# Mutating a nanobody against the exosome component Rrp42

The target is Rrp42, an exosome complex component from an unclassified Candidatus Micrarchaeota archaeon, and the sequence may cover just one domain.

Target sequence: MISMVLILDKIKAEEVKALAAKGERLDGRGFKDYRDIKVDVRPLQNPEGSAMAHFGDTKVLVGVKVDLVKPFADRPTDGVISVNCEFTPLAHPAFEPGPPKEESIELARVVDRAIRSAEVLPLAKLGENPTEDGRVLGVYVDVYPLDHNGNLTDAASLAAMCALKNTIVPKIEGDLLIRGEDGGKLPLQRQATTCSFEVVSGNIFVDATDIEEIASYGRVSIGVTDDGFLCAGQKSGAAGISRDKLLELADLALENRKFLFSKI

Starting nanobody (VHH, 119 residues): QVQLVESGGGLVQPGGSLRLSCAASGFTGGFAHMYWVRQAPGKGPEWLSHMFWGIDITKYTDSVKGRFTISRDNAKNTLYLQMNSLKPDDTAVYYCVARVFLLGMKYYWGQGTQVTVSS

In silico complex, binder last:
Amino acid sequence: MISMVLILDKIKAEEVKALAAKGERLDGRGFKDYRDIKVDVRPLQNPEGSAMAHFGDTKVLVGVKVDLVKPFADRPTDGVISVNCEFTPLAHPAFEPGPPKEESIELARVVDRAIRSAEVLPLAKLGENPTEDGRVLGVYVDVYPLDHNGNLTDAASLAAMCALKNTIVPKIEGDLLIRGEDGGKLPLQRQATTCSFEVVSGNIFVDATDIEEIASYGRVSIGVTDDGFLCAGQKSGAAGISRDKLLELADLALENRKFLFSKI
Amino acid sequence: QVQLVESGGGLVQPGGSLRLSCAASGFTGGFAHMYWVRQAPGKGPEWLSHMFWGIDITKYTDSVKGRFTISRDNAKNTLYLQMNSLKPDDTAVYYCVARVFLLGMKYYWGQGTQVTVSS
Repeated sequence: MISMVLILDKIKAEEVKALAAKGERLDGRGFKDYRDIKVDVRPLQNPEGSAMAHFGDTKVLVGVKVDLVKPFADRPTDGVISVNCEFTPLAHPAFEPGPPKEESIELARVVDRAIRSAEVLPLAKLGENPTEDGRVLGVYVDVYPLDHNGNLTDAASLAAMCALKNTIVPKIEGDLLIRGEDGGKLPLQRQATTCSFEVVSGNIFVDATDIEEIASYGRVSIGVTDDGFLCAGQKSGAAGISRDKLLELADLALENRKFLFSKI
Repeated sequence: QVQLVESGGGLVQPGGSLRLSCAASGFTGGFAHMYWVRQAPGKGPEWLSHMFWGIDITKYTDSVKGRFTISRDNAKNTLYLQMNSLKPDDTAVYYCVARVFLLGMKYYWGQGTQVTVSS
């Protein structure tokens, strides 16, 4: 059963490559078109922030927790940001129960890098008002793919940004964090997200499905800010993408950012 | 502390039905992603179904889709698994499992309840 599913996916991936050579996609989209994007704001009540992003059938939930933590000894006035990702056993037929896989670690790293590189949430601002016992704010971002139908990176990044934007920091009195009381918003400096591209038969696909990712020769993910800067870049997959292609992808990411940010 | 207690297992004939219950407690300060998992003799765990404790999202593995239904009663803090059209292959220990946000990245397991489907 599992090997038959893999064979069918490989057959569909060959059709995707053939269609791409003709300027077409399996689902009828243009090469630069996103699937339908919806972002639900604060779908969870208990965490300090949350969001759920839908890119077509891809669904990613993000929760944000705020806590008081001891800072790192060498950076006693900086807060802490931690991004973690967990693939559920039922999110995709290829997912299996067990320790974190390389894909989940990579997804967490891409989301984390976009946030850090853009200085969305400066660490100094999280640590500027330490408690009497020297604790600072820690912001914990849990990324939780619920349905994987391709482009987890952009869905997770957009959901994470929305969750951070809508986080309510608990009120702090002395050395106590009083959950349920509104202590304000996170001190966000700007917004950031990612725009990911797959190379299929020499063509650039925006917002690839899972089958299109299987057909892809390589992926480029570009971090962008709402004020128009490039803040991160990650390439994965097979051999090189030309300098001209990278410039084209950068331009496209800057063009697409307004649409993506309009969703949050 | 998180505690999960399953009940409702037993012996049933093929084609029969059972409803499993999982009494859950200790989610103070967090929320949970709840699962039903079974383990047949000599096999690894099979993740059957899950539900968030706060969002109406449910998922099922193919082997039970259409026959099993996950649900919850928030007032009783109880998760259910309604099992219909039971087959001998459904014979296993059934576990309630919680993944609790805000209390670390830990899965909490109940002790399990035995389901035996036999003539």

The site on the target spans strands carrying Leu61 to Lys65, Ser82 to Glu86 and Tyr140 to Asp147, along with loops around Leu44, Pro89 and Pro100. It mixes nonpolar surface with acidic side chains and backbone groups able to form hydrogen bonds.

All structures and binding effects here are inferred by computation, and none has been observed experimentally. Numbering runs sequentially along each chain and follows no antibody scheme. Each variant is compared with the template, the best design so far. The first template is the starting nanobody, which the modelling cannot place reliably on the target.

## Variant 1: H33V and K59M

H33V with K59M likely leaves complex formation unaffected. The pair puts nonpolar side chains in place of a CDR1 histidine and a CDR2 lysine. The binder's position is uncertain both before and after, so there are no contacts to interpret. The template stays.

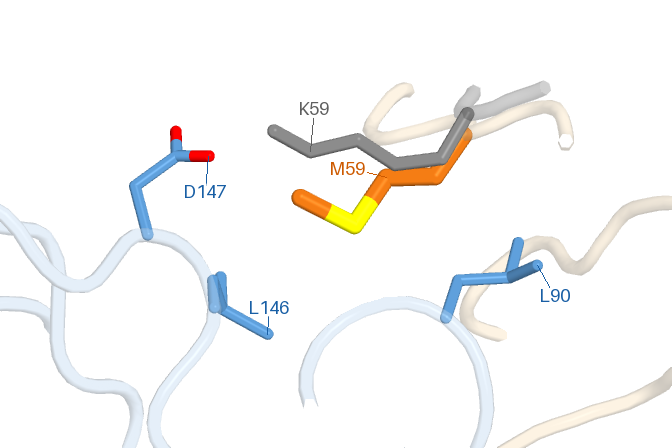
K59M beside target Leu90, Leu146 and Asp147, with the old side chain gray, the new one orange and target residues blue. Dashes in these pictures mark polar contacts in a single prediction; some don't hold up in repeat predictions, and the text doesn't count them.

## Variant 2: G30P, F31G, Y35H and F52W

G30P, F31G, Y35H and F52W likely make the nanobody a looser binder than the template. They shift backbone flexibility in CDR1, remove or shrink two of its aromatic side chains and enlarge one in CDR2. No dependable binding geometry emerges to explain the decline, and the set is dropped.

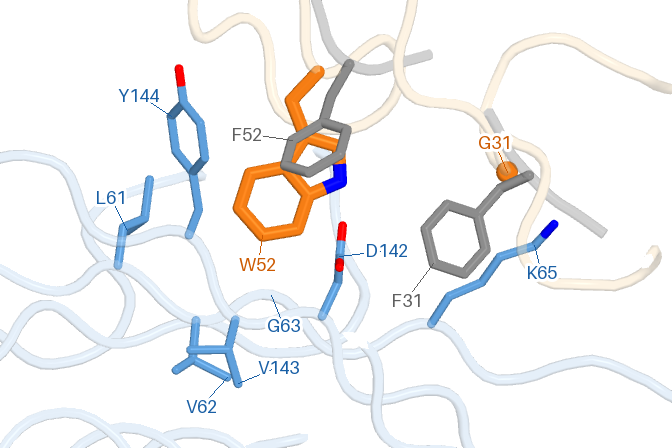
F52W and F31G near target Leu61, Lys65, Asp142 and Tyr144, with the old binder laid onto the new pose.

## Variant 3: M105I and Y107W

On this prediction, M105I and Y107W would make binding no different. This CDR3 variant can be placed on the target, but its new side chains contribute little. Ile105 makes no lasting contact, and Trp107 only grazes target Glu86 and Pro89. Neither is kept.

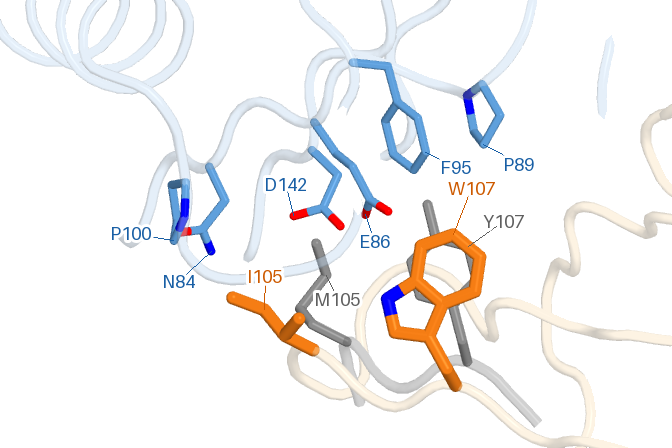
Y107W and M105I near target Glu86, Pro89, Phe95 and Pro100.

## Variant 4: Y35R, F52H, R99K and F101Y

If Y35R, F52H, R99K and F101Y are made, binding to the target is likely to be poorer. Three aromatic positions, one in each CDR, become more polar, while position 99 keeps its positive charge. The complex remains ill-defined, so the loss cannot be traced to any one mutation. The template is unchanged.

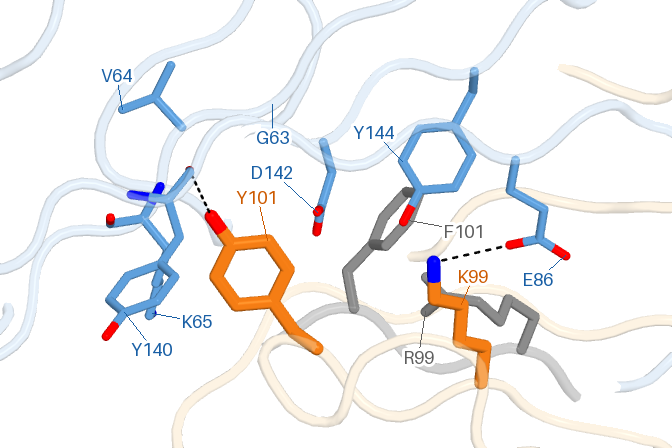
F101Y and R99K near target Lys65, Glu86, Asp142 and Tyr144.

## Variant 5: R99N

With R99N included, the binder is expected to track the template closely. A long, positive CDR3 side chain becomes short and neutral. Since neither design docks convincingly, this says little about what the position needs in a formed complex. Arg99 stays.

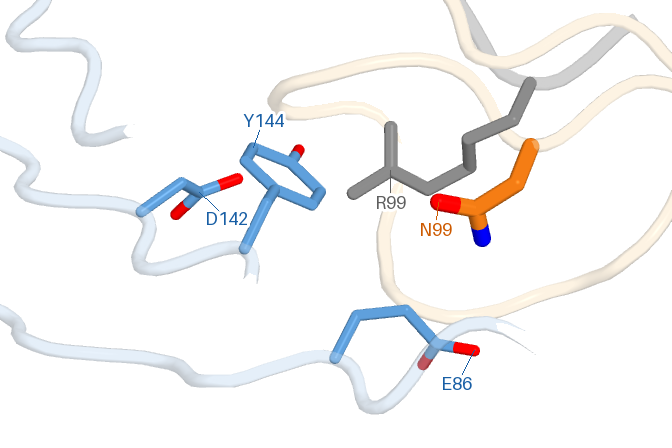
R99N near target Glu86, Asp142 and Tyr144.

## Variant 6: F31L

F31L is predicted to leave affinity for the target as is. This CDR1 position loses its ring but remains hydrophobic, and the binder still has no settled placement. The mutation is set aside.

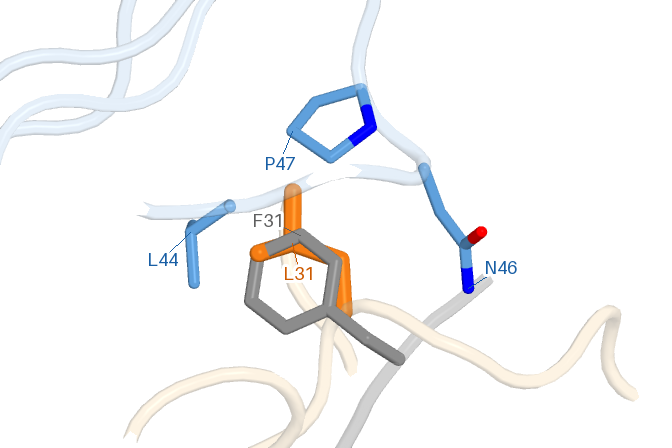
F31L near target Leu44, Asn46 and Pro47.

## Variant 7: I57Y

I57Y likely favors complex formation. The binder now takes up a well-defined position, in which Tyr57 of CDR2 rests against target Leu146 and hydrogen-bonds to that residue's backbone. Tyrosine offers a ring for packing and a hydroxyl for a directional bond, which an isoleucine side chain cannot make. That combination plausibly helps fix the binder's orientation. This variant becomes the template.

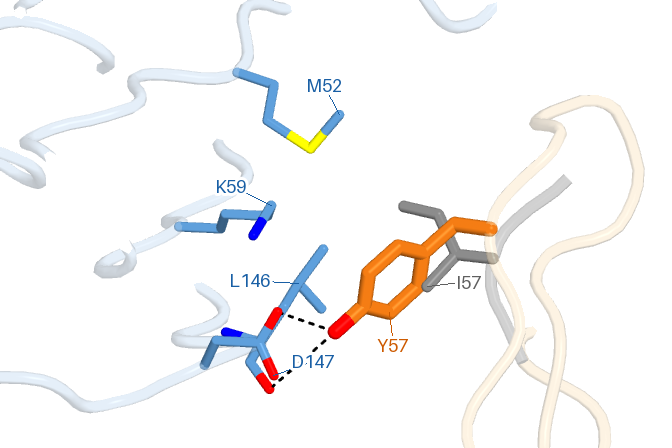
I57Y among target residues Met52, Lys59, Leu146 and Asp147.

## Variant 8: H50L, I55F, K59Y and Y107V

H50L, I55F, K59Y and Y107V likely make the nanobody a much looser binder. All four replaced residues touch the target in the template. In CDR2, His50 and Lys59 lie against target Leu90, Lys59 forms a salt bridge with target Asp147, and Ile55 meets target Pro43. In CDR3, Tyr107 hydrogen-bonds to target Glu86.

The variant no longer docks reliably. Tyrosine cannot replace the salt bridge, nor valine the hydrogen bond, which may contribute, though the four effects cannot be separated. All are discarded.

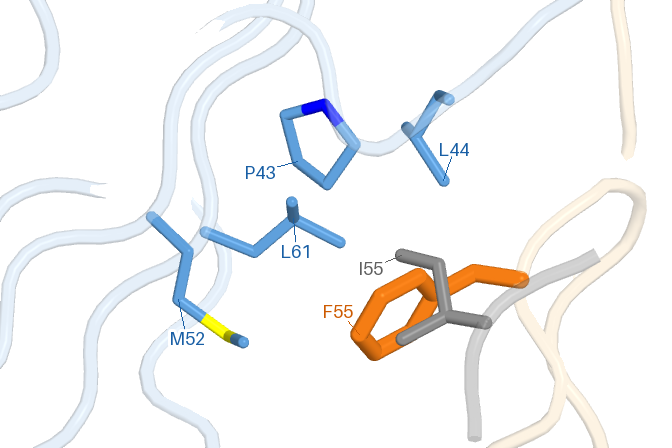
I55F near target Pro43, Leu44, Met52 and Leu61.

## Variant 9: G104R

On this prediction, G104R would make binding about the same. Gly104 in CDR3 has no lasting contact, whereas arginine reaches a target strand, hydrogen-bonding to Ser82 and lying against Asn84. Binder His50 also gains packing with target Thr88, and binder Tyr107 with target Glu86. The added contacts bring no clear benefit, perhaps because ordering and partly desolvating a long charged side chain has a cost. The template keeps Gly104.

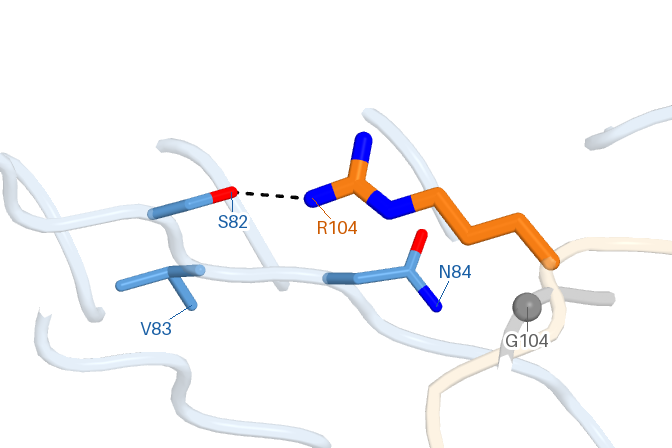
G104R beside target Ser82, Val83 and Asn84.

## Variant 10: F31D

If F31D is made, binding to the target is likely to be better. Phe31 in CDR1 sits against target Leu44 and Pro47. Asp31 keeps the Leu44 contact, trades Pro47 for Asn46, and hydrogen-bonds to the target backbone at Gln45 and Asn46. Elsewhere, binder Tyr107 gains packing against target Glu86.

A short carboxylate is well suited to accepting hydrogen bonds from a loop's backbone amides, which may explain the gain. The hydrophobic alternative, leucine, changed little, although it was tried before the binder had a defined position. F31D joins the template.

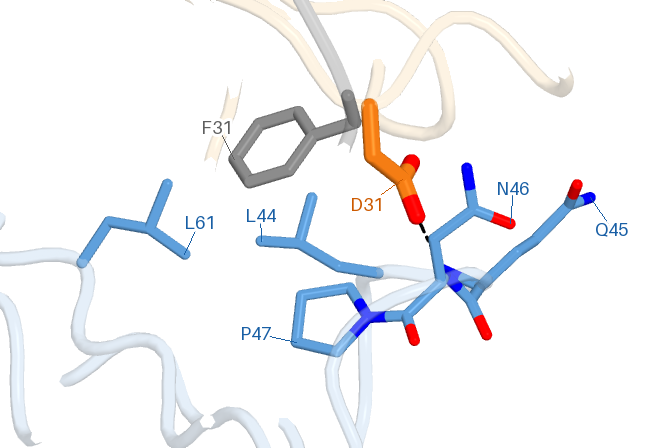
F31D against the target loop of Leu44, Gln45, Asn46 and Pro47.

## Variant 11: D31E, Y35E, G54L and K59R

With D31E, Y35E, G54L and K59R included, the binder is expected to underperform the template by a wide margin. It loses its defined placement altogether.

D31E and K59R preserve charge but alter the geometry of the groups that bond to the target's Asn46 loop and Asp147. Y35E puts an acid where a ring lay against target Pro89, and G54L adds bulk where glycine just brushed target Pro43. Any of these could be disruptive, and none is carried forward.

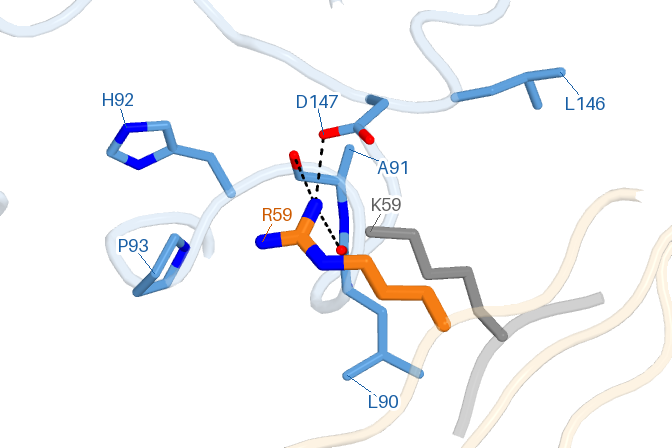
K59R near target Leu90, Leu146 and Asp147.

## Variant 12: H33F, R99K, L103E and G104R

Together, H33F, R99K, L103E and G104R are predicted to improve affinity for the target greatly. In CDR1, Phe33 keeps the histidine's contact with target Tyr144 and extends to Leu146. In CDR3, Lys99 retains the arginine's salt bridge to target Glu86 and packs against it, but gives up a hydrogen bond to Tyr144. Glu103 only skims target Glu86 and Tyr144, where leucine had no lasting contact.

Arg104, replacing a glycine that had no steady partner, hydrogen-bonds to the side chain and backbone of target Ser82. It also lies against target Asn84 and Asp142 and forms a salt bridge with the latter.

Elsewhere, binder His50 engages target Pro89 and Leu90, and binder Phe101 meets target Leu61. Binder Trp47, Ile55 and Tyr107 lose their links to target Pro97, Pro43 and Glu86, respectively.

G104R alone made no clear difference and lacked the Asp142 bridge, so the surrounding residues may help position the arginine. R99K also appeared in a variant that fared worse. The credit belongs to the combination, and all four mutations enter the template.

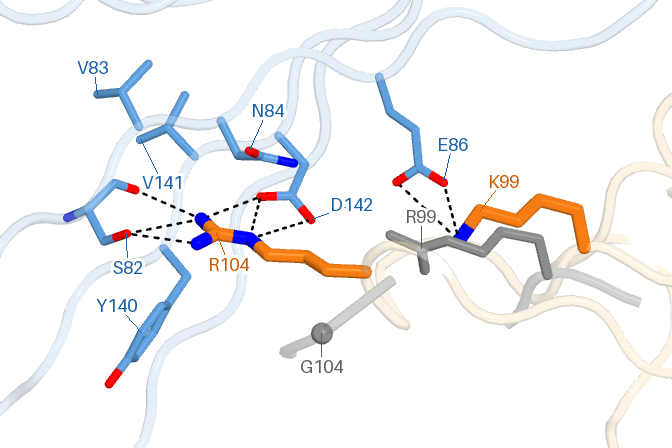
G104R and R99K near target Ser82, Asn84, Glu86 and Asp142.

## Variant 13: M105G

M105G likely leaves complex formation largely unaffected. Met105 in CDR3 packs against target Glu86 and hydrogen-bonds to it through the binder's backbone. Glycine loses the packing but keeps the bond, suggesting that the main chain does the more useful work here. The template retains Met105.

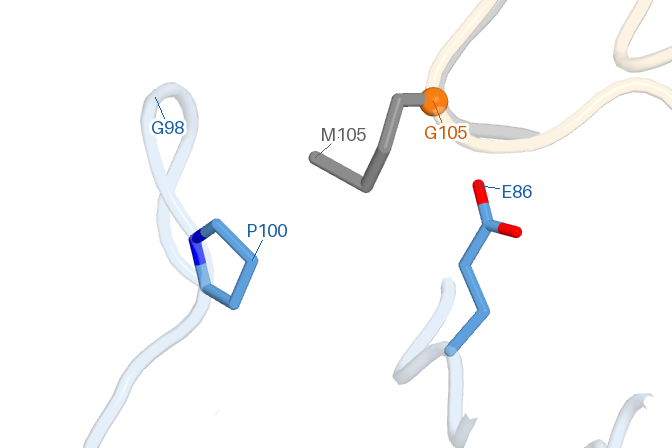
M105G near target Glu86, Gly98 and Pro100.

## Variant 14: G29I and G54Q

G29I and G54Q likely make the nanobody a tighter binder. Neither glycine has a lasting target contact, and Ile29 in CDR1 has none either. In CDR2, Gln54 now rests on target Leu44, while neighboring Ile55 gains contact with target Pro43 and Leu44. In exchange, binder Phe33 leaves target Leu146, and binder His50 loses target Pro89 and Leu90.

Better coverage of the nonpolar Pro43–Leu44 patch is a plausible explanation, although replacing either glycine could also restrain its loop. The two are not tested separately, and both join the template.

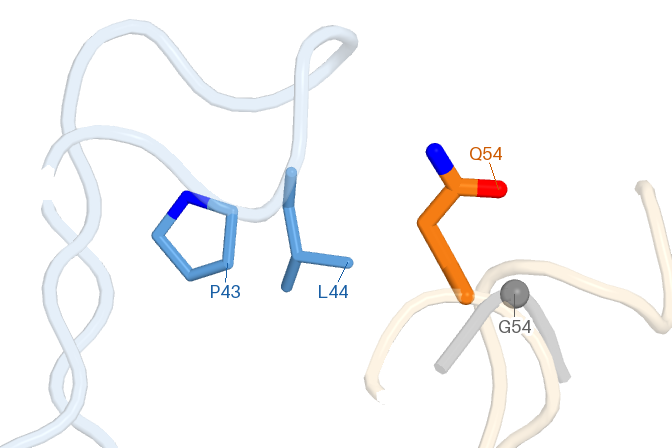
G54Q beside target Pro43 and Leu44.

## Variant 15: A32Y, F52V, D56N and M105G

On this prediction, A32Y, F52V, D56N and M105G would make binding weaker. Positions 32 in CDR1 and 56 in CDR2 have no steady contact before or after. Val52 no longer reaches target Leu44 as Phe52 did. Gly105 keeps the backbone bond to target Glu86 but loses methionine's packing against Glu86 and Pro100.

Binder Phe33 picks up target Leu61 and Thr88, and binder Trp47 picks up target Pro97. However, binder Ile55 leaves target Leu44, Phe101 leaves target Leu61, and Arg104 loses its bond to the target's Ser82 backbone. Since M105G was tolerated on the previous template, thinner packing around Leu44 is a reasonable but unproven suspect. The set is dropped.

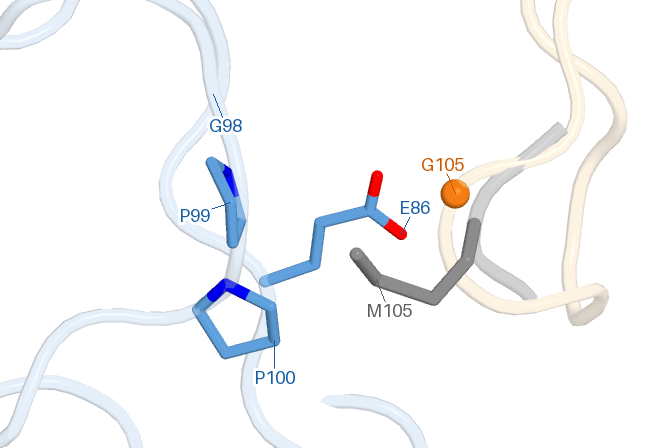
M105G near target Glu86, Gly98, Pro99 and Pro100.

## Variant 16: F33Y

If F33Y is made, binding to the target is likely to be poorer. Tyr33 in CDR1 keeps the contact with target Tyr144 and adds Leu146. Binder Lys99 and Leu102 gain packing against target Glu86 and Pro47, respectively, while binder Ile55 loses target Pro43.

The contacts do not readily explain the decline. One possibility is that the added hydroxyl, which makes no hydrogen bond to the target, is costly to bury. Phe33 stays.

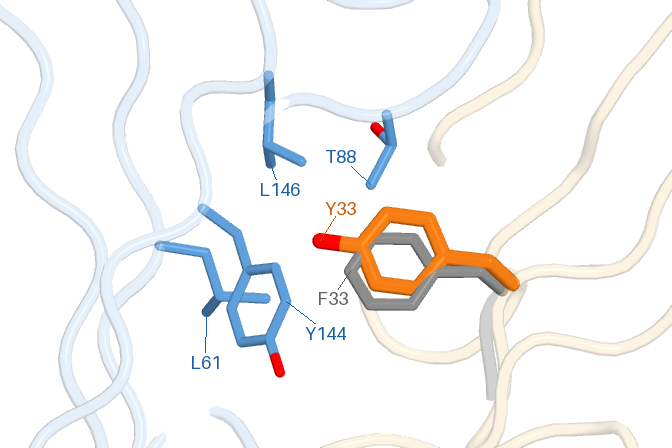
F33Y among target Leu61, Thr88, Tyr144 and Leu146.

## The resulting design

The best design is variant 14, which carries G29I, F31D, H33F, G54Q, I57Y, R99K, L103E and G104R. It is predicted to bind far better than the starting nanobody, and its interface is modelled with confidence.

Final sequence: QVQLVESGGGLVQPGGSLRLSCAASGFTIGDAFMYWVRQAPGKGPEWLSHMFWQIDYTKYTDSVKGRFTISRDNAKNTLYLQMNSLKPDDTAVYYCVAKVFLERMKYYWGQGTQVTVSS

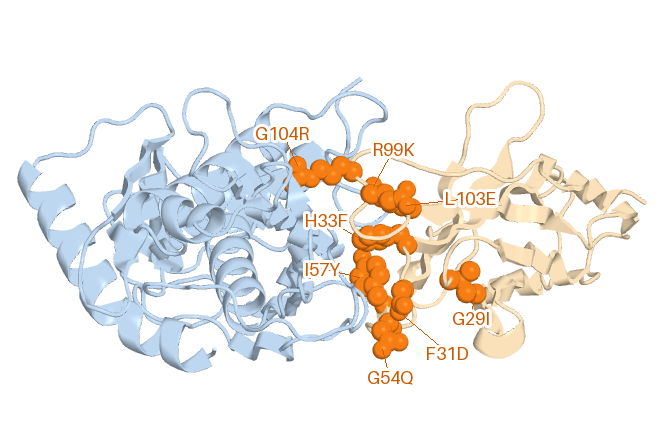
The whole final complex, with the target pale blue, the binder pale orange and side chains that differ from the start as orange spheres.

## What this target wants from a binder

The predictions favor nonpolar packing held in register by well-placed polar bonds. The clearest individual preferences are tyrosine at binder position 57, which packs on target Leu146 and bonds to its backbone, and aspartate at 31, which hydrogen-bonds to target Asn46. At position 33, phenylalanine is favored over tyrosine against target Tyr144.

The modelled interface pairs target acids with positive binder residues: Asp147 with Lys59, Glu86 with Lys99, and Asp142 with Arg104, which also bonds to target Ser82. Arg104 appears helpful only in combination with other mutations.

For packing, binder Phe52, Gln54 and Ile55 cover target Leu44. Binder Phe101 and Leu102 lie across the strand surface around target Gly63 and Tyr144, and the Leu102 backbone bonds to Tyr144. Binder Tyr35, Trp47 and Tyr107 gather at target Pro89. Position 105 contributes a backbone bond to target Glu86, and its side chain seems less important.

The predictions argue against adding a hydroxyl at 33. More tentatively, since the evidence comes from combined mutations, they discourage shrinking Phe52, putting a charge at 35, or replacing several established contact residues at once, even with like charges. Extra contacts alone do not ensure better predicted binding.